The surface this binder covers is made of helices and neighbouring loops, with exposed nonpolar side chains lying between an acidic patch and a basic one. It belongs to a putative anti-sigma factor antagonist from Gordonia, possibly a single domain of that protein. All structures and outcomes here are computed, so a better design is one with a better predicted interface, and no affinity has been measured.

Target sequence: MSLNASTSHTPFSTTTATAGVPRPTEPRPFTTSFCVQRFSGDIDMQTAADFALALDRVLGTSPEGVVLDLSQVGFFGSSGLSLLATFAADAGRHGIPVGVVGPRTVTRPIEACHLHTDLDIFETVDQAGSALADRLAG

Starting binder, a 65-residue minibinder: MSPINQWYVEGLQRLAKEDPADFREAVLDQLEGVKGKKSPADQELREVLKRFIKEYPEVFPDLNN

Backbone model:
Amino acid sequence: MSLNASTSHTPFSTTTATAGVPRPTEPRPFTTSFCVQRFSGDIDMQTAADFALALDRVLGTSPEGVVLDLSQVGFFGSSGLSLLATFAADAGRHGIPVGVVGPRTVTRPIEACHLHTDLDIFETVDQAGSALADRLAG
Amino acid sequence: MSPINQWYVEGLQRLAKEDPADFREAVLDQLEGVKGKKSPADQELREVLKRFIKEYPEVFPDLNN
Repeated sequence: MSLNASTSHTPFSTTTATAGVPRPTEPRPFTTSFCVQRFSGDIDMQTAADFALALDRVLGTSPEGVVLDLSQVGFFGSSGLSLLATFAADAGRHGIPVGVVGPRTVTRPIEACHLHTDLDIFETVDQAGSALADRLAG
Repeated sequence: MSPINQWYVEGLQRLAKEDPADFREAVLDQLEGVKGKKSPADQELREVLKRFIKEYPEVFPDLNN
């Protein structure tokens, strides 16, 4: 009675892996309450407005938890830190736990500003997801 | 100094006391990342980070000559 995984031979690479939802035999997926939002490039004064808009969109979906995946971010400056602080405070007011994944060039400034008291830092998206699921269950 | 940079600079000053090794890494990483950025606030941050190297010579002995 186990579900067989199907083998795919797509010669095209998938453009982006969205987090895997069950394939096409599509039972209606349960509403997942996590939002995983990925960023890349630099977050600086030139890109701060785009970062703010993306963070606002995440909260606008009313998630039960958020993972910000900054693993592909090259620079995370003071403007990004300020916007992240505002986001974490807003999420906290709504009872939404926040996890951040990223390289040390991202996580070191977060720790320097003591934002890790308002959000959690993880090494991988999978670790963040597991930790947030545990908080929501209990 | 811009309010955003003031807040971050105060955080770095606290880190310098609490964990000088991590403060060193934070300053050096940020200096590399801000290199070539042109906004006034990024330039201001760059200048503050350069001042930290001189203000904390015990943390940056290799860079103060």

The binder's helix 1 lies against target S78, L81 and C113, helix 2 faces target R104 and R108, and the following loop and helix 3 reach target D44, M45 and F75. Each variant is made from the best design so far, called the template, and compared with it.

S39D changes a loop serine that rests against target M45. The variant ranks far better and becomes the template. The aspartate keeps that contact, while in helix 1 binder I4 and Y8 gain packing and W7 loses some. The local contacts do not explain the gain, though an aspartate just ahead of helix 3 may stabilize its first turn.

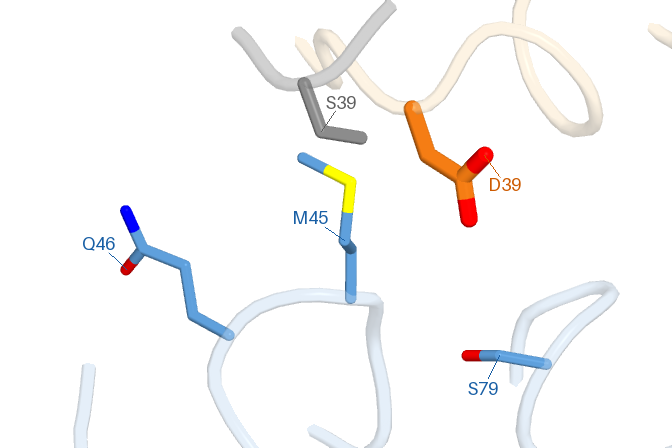
S39D beside target M45, Q46 and S79, with the old side chain in gray, the new one in orange and target residues in blue. These views use one predicted model apiece and draw its polar contacts as dashes; only those that persist from model to model count as bonds in the text.

A41L enlarges a helix 3 alanine that only grazes target S78. Predicted affinity is lower. The leucine reaches target M45 and S78, but binder D42 loses a hydrogen bond to S78, so the added bulk probably disturbs a more useful polar contact.

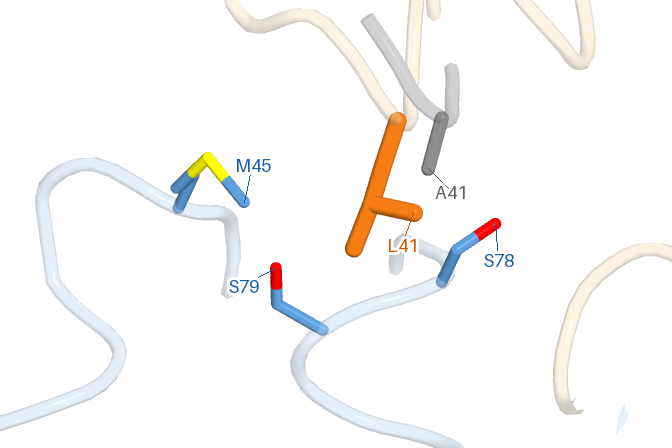
A41L with target M45, S78 and S79.

In helix 1, L12I alters a leucine at the fringe of target A112. It ranks worse. The isoleucine makes only faint contact with target P109 and A112, and the cost may lie within the binder, since beta-branched residues suit helices less well.

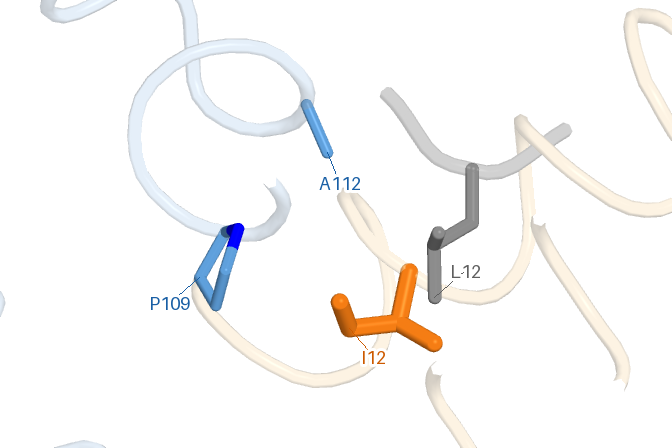
L12I near target P109 and A112.

Binder D42, in helix 3, lies against target F75 and hydrogen-bonds to both the backbone and side chain of target S78. Replacing it in D42Y is predicted to be severely damaging. The tyrosine touches target D44, M45 and F75 and hydrogen-bonds to S79 and the M45 backbone, but both links to S78 are gone. A broader footprint apparently cannot replace a well-placed carboxylate.

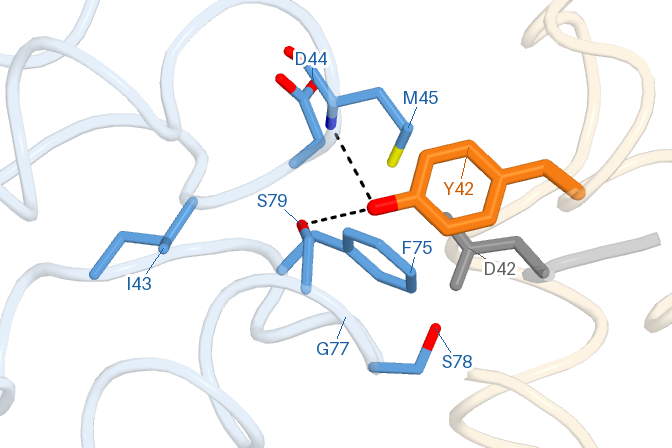
D42Y among target D44, M45, F75, S78 and S79.

K37S shortens a loop lysine that lies on target F75 and forms salt bridges with target D42 and D44. Predicted binding is greatly reduced, and no reliable pose emerges. Serine can presumably neither cover the ring nor reach the acids, and this template may depend on those contacts.

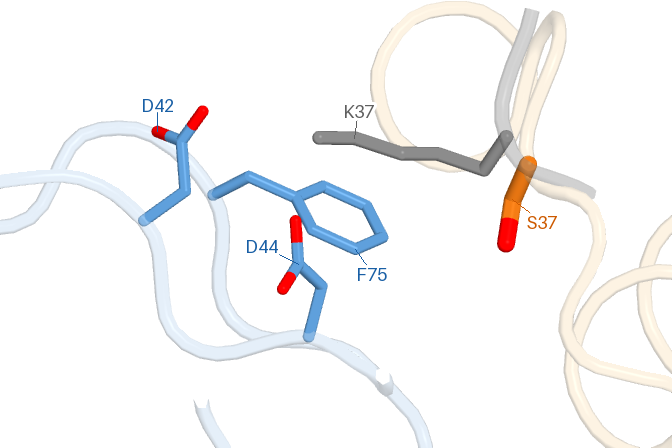
K37S with target D42, D44 and F75.

D22N/K37R changes the same lysine along with a helix 2 aspartate that pairs with target R104 and R108. The variant ranks far worse. R37 keeps the lysine's contacts, whereas N22 offers only a hydrogen bond to R108, and binder D42 loses a hydrogen bond to target S78. The lost charge at position 22 is a plausible cause, but the mutations are not separated.

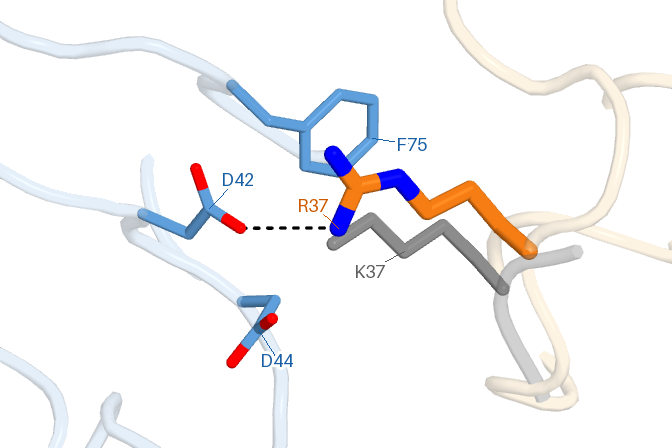
K37R facing target D42, D44 and F75.

D42N swaps the binder's carboxylate at target S78 and F75 for an amide of similar size. Predicted affinity is much lower, and the model cannot place the binder with confidence. Together with D42Y, this suggests that the site needs aspartate's charge and its pair of hydrogen-bond acceptors.

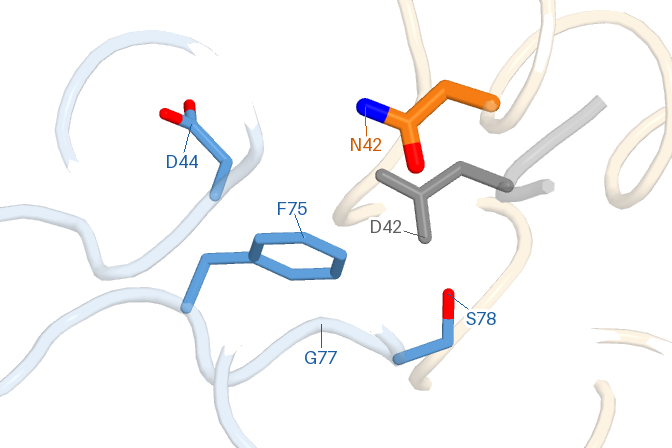
D42N next to target D44, F75, G77 and S78.

L45A trims a helix 3 leucine that merely brushes target S78. It is predicted to be highly damaging. The alanine has no lasting contact with the target, and packing changes along helix 1, where binder I4 and Y8 lose contacts and W7 gains some. A bulky aliphatic residue here may support the binder's own fold.

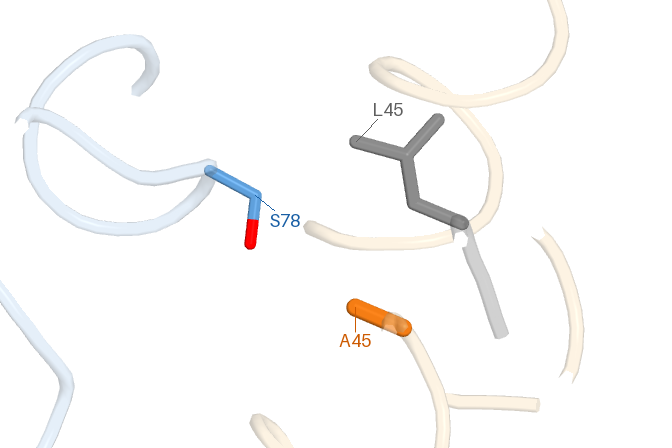
L45A and target S78.

K37I/D39W replaces two loop residues, the lysine at target D42, D44 and F75 and the aspartate on target M45. Predicted binding is sharply reduced, with no dependable pose to inspect. The loop exchanges two charges for hydrophobic bulk, and either mutation could be responsible.

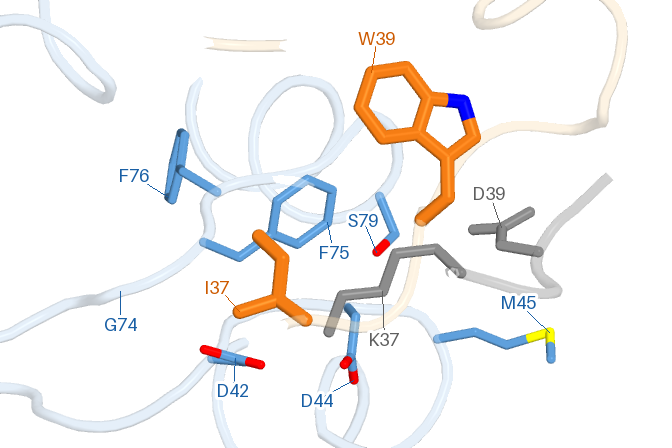
K37I/D39W laid onto the template's pose, near target D42, D44, M45 and F75.

In this template, binder W7 is only in glancing contact with target A112 and C113. W7R ranks better and is carried forward. The arginine lies against target C113 and hydrogen-bonds to its backbone. A flexible hydrogen-bond donor probably suits this helix end, where backbone carbonyls tend to be exposed, better than a loosely seated ring.

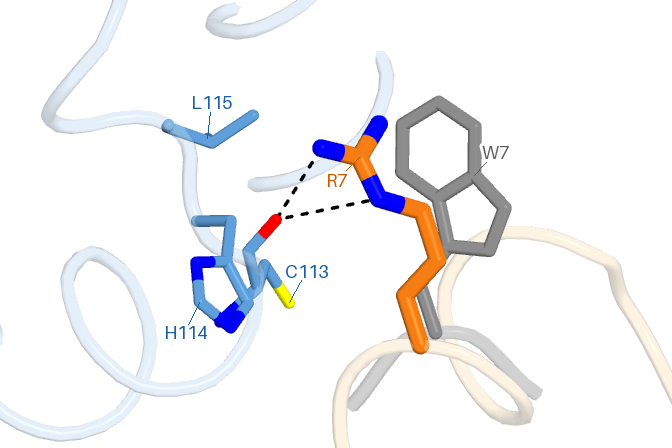
W7R beside target C113, H114 and L115.

K38P changes a loop lysine with no persistent target contact. The mutation is predicted to be tolerated, ranking about level, and the template is kept. Proline also stays clear of the target, and although binder D29 loses its contact with target T105, the loop seems to accept the stiffer residue.

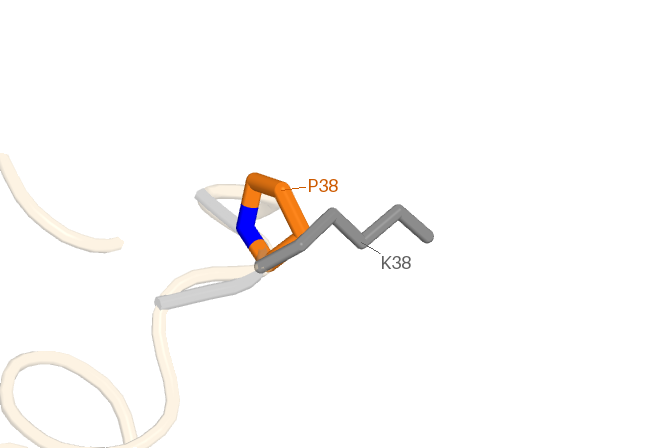
K38P, with no target residue close enough to be drawn.

A26Y/L45F puts aromatic rings at two lightly engaged positions, A26 near target R108 and L45 near target S78. Predicted affinity is far lower. Y26 packs against target R108 and P109 and F45 against target F75, but the pose shifts, and binder I4 and R7 lose their packing on target C113. One or both rings may be too large for the original fit.

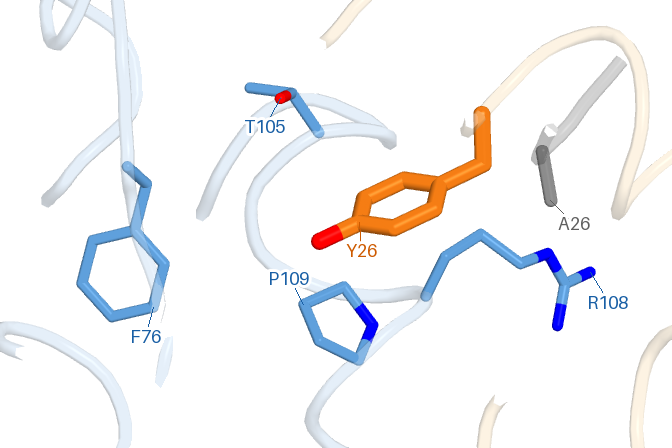
A26Y with target F76, T105, R108 and P109.

K37M keeps a long side chain but removes the charge from the lysine that meets target D42, D44 and F75. It ranks worse. Methionine still covers F75 but forms no salt bridges. The drop is smaller than with serine, which suggests that both packing and charge contribute in this template.

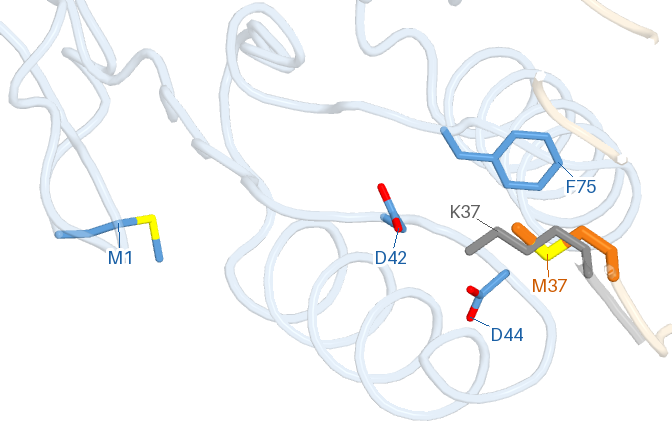
K37M near target D42, D44 and F75.

G11D/V34L alters a helix 1 glycine close to target A112 and a helix 2 valine resting on target F75. Predicted binding is reduced. D11 now presses on A112 and L34 stays on F75, while binder R14 loses its hydrogen bond to target H114 and helix 1 sheds some packing. A charge against a nonpolar surface may be costly, though the leucine could also contribute.

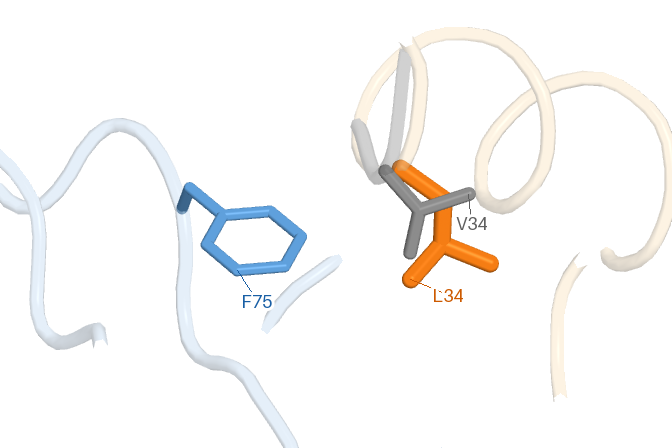
V34L against target F75.

R7I replaces the arginine that touches target C113 and bonds to its backbone. The mutation is predicted to be damaging. Isoleucine retains the packing but cannot make the hydrogen bond, supporting the idea that arginine's polar tip matters. Binder D29 also loses its salt bridge to target R108.

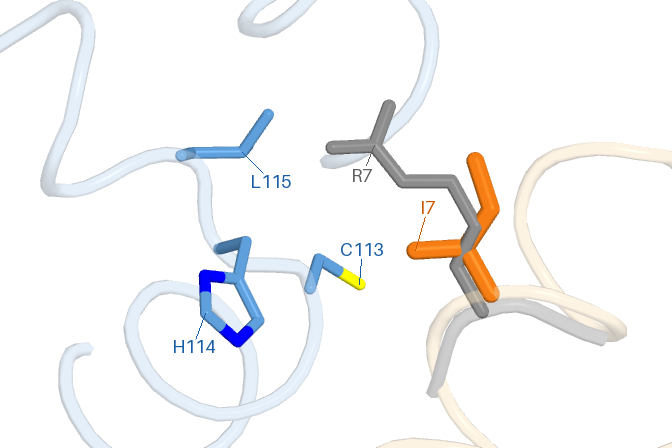
R7I with target C113, H114 and L115.

D29E/Q30L changes neighbours in helix 2. D29 touches target T105 and pairs with target R108, while Q30 only skims target F75, F76, T105 and P109. Predicted affinity is higher, and this variant becomes the template. E29 pairs with both R104 and R108, and L30 packs against R108 and P109. Longer reach and better nonpolar contact probably outweigh the lost bonds from binder N5 to target S78, binder D22 to target R104 and binder K37 to target D42. Neither mutation can be credited alone.

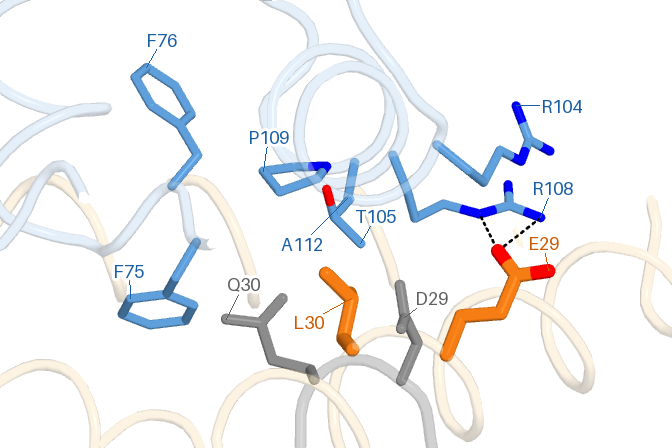
D29E/Q30L with target F75, R104, T105, R108 and P109.

Y8L replaces a helix 1 tyrosine seated among target L81, P109, A112 and C113. It ranks far worse. Leucine touches the same residues, but binder R14 comes away from target H114. The larger, flat ring likely fills the site better and holds the helix in position.

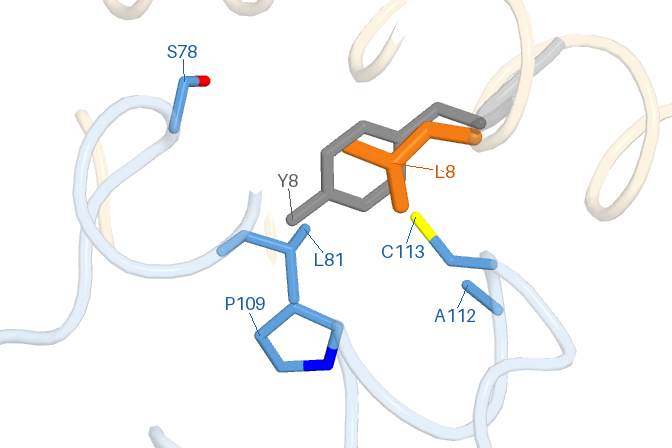
Y8L among target S78, L81, P109, A112 and C113.

N5D adds a charge to a helix 1 asparagine that now just reaches target S78. Predicted binding is strongly reduced. The aspartate makes no sustained target contact, and binder I4 also leaves S78. These small changes do not account for so large a drop, although repulsion from binder D42, also at S78, is possible.

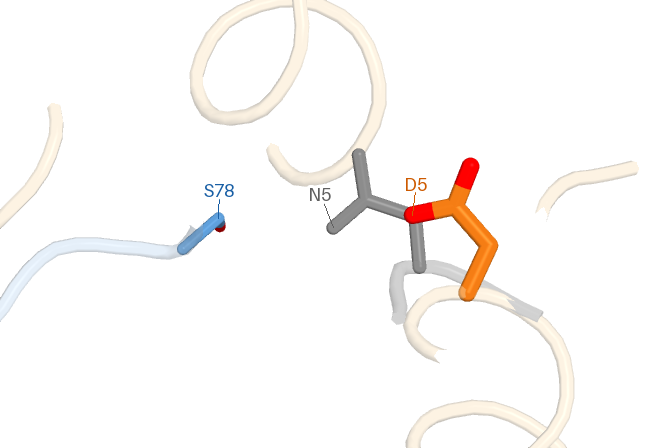
N5D near target S78.

K37A/L45I changes the loop lysine, which in this template lies on target F75 without salt bridges, and the leucine at the edge of target S78. Predicted binding is essentially unchanged, and the template stays. A37 and I45 touch those residues only lightly, while binder N5 regains its hydrogen bond to S78 and R7 gains one to the target H114 backbone. The lysine may matter less once its salt bridges are gone, and isoleucine may preserve the needed bulk, though the mutations could also offset each other.

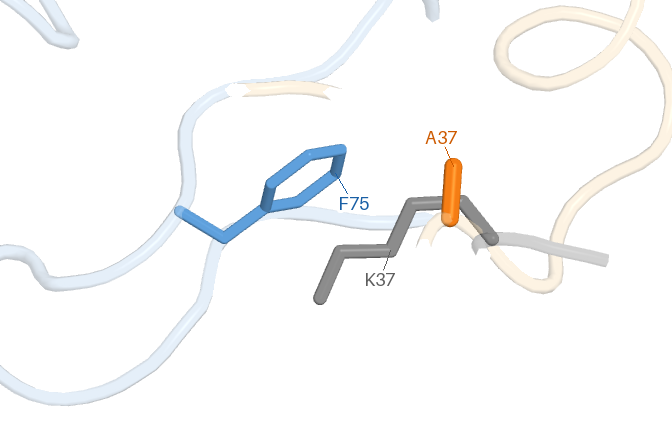
K37A beside target F75.

The best design overall carries W7R/D29E/Q30L/S39D. It ranks far better than the starting binder, and its interface is predicted with confidence.

Final binder: MSPINQRYVEGLQRLAKEDPADFREAVLELLEGVKGKKDPADQELREVLKRFIKEYPEVFPDLNN

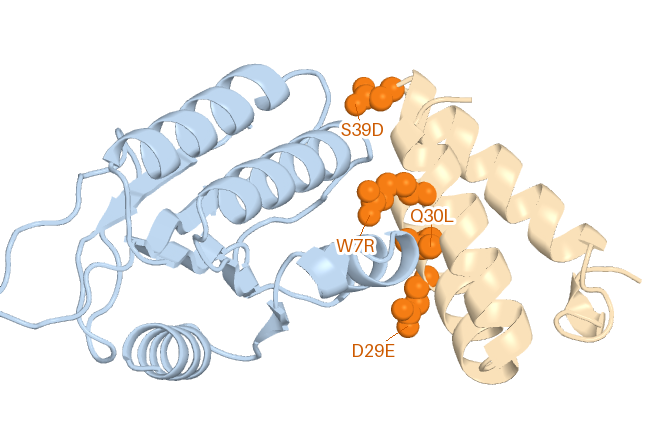
The final complex, with the target in pale blue, the binder in pale orange and side chains that differ from the start as orange spheres.

On this target, the predictions favor an aromatic residue at binder position 8 to fill the nonpolar patch of target L81, P109, A112 and C113, with binder I4 packed alongside. At the edge of that patch they favor arginine at position 7, bonding to the target C113 backbone, while binder R14 meets target H114. Target R104 and R108 are best matched by acids at binder positions 22, 25 and 29, with E29 and the nonpolar L30 favored as a pair.

At the other end, the predictions favor aspartate at binder position 42, hydrogen-bonded to target S78, and aspartate at 39 beside target M45. Position 45 appears to need leucine-like bulk. Lysine is the safest choice at 37, over target F75, although its value seems to depend on the rest of the design. The changes to avoid are replacing binder D42 or Y8, putting an acid at position 5, shrinking 45 to alanine, enlarging 41 to leucine, placing isoleucine at 7 or 12, and adding rings at 26 and 45 together. Extra contacts tend to bring no predicted benefit when they displace well-placed ones.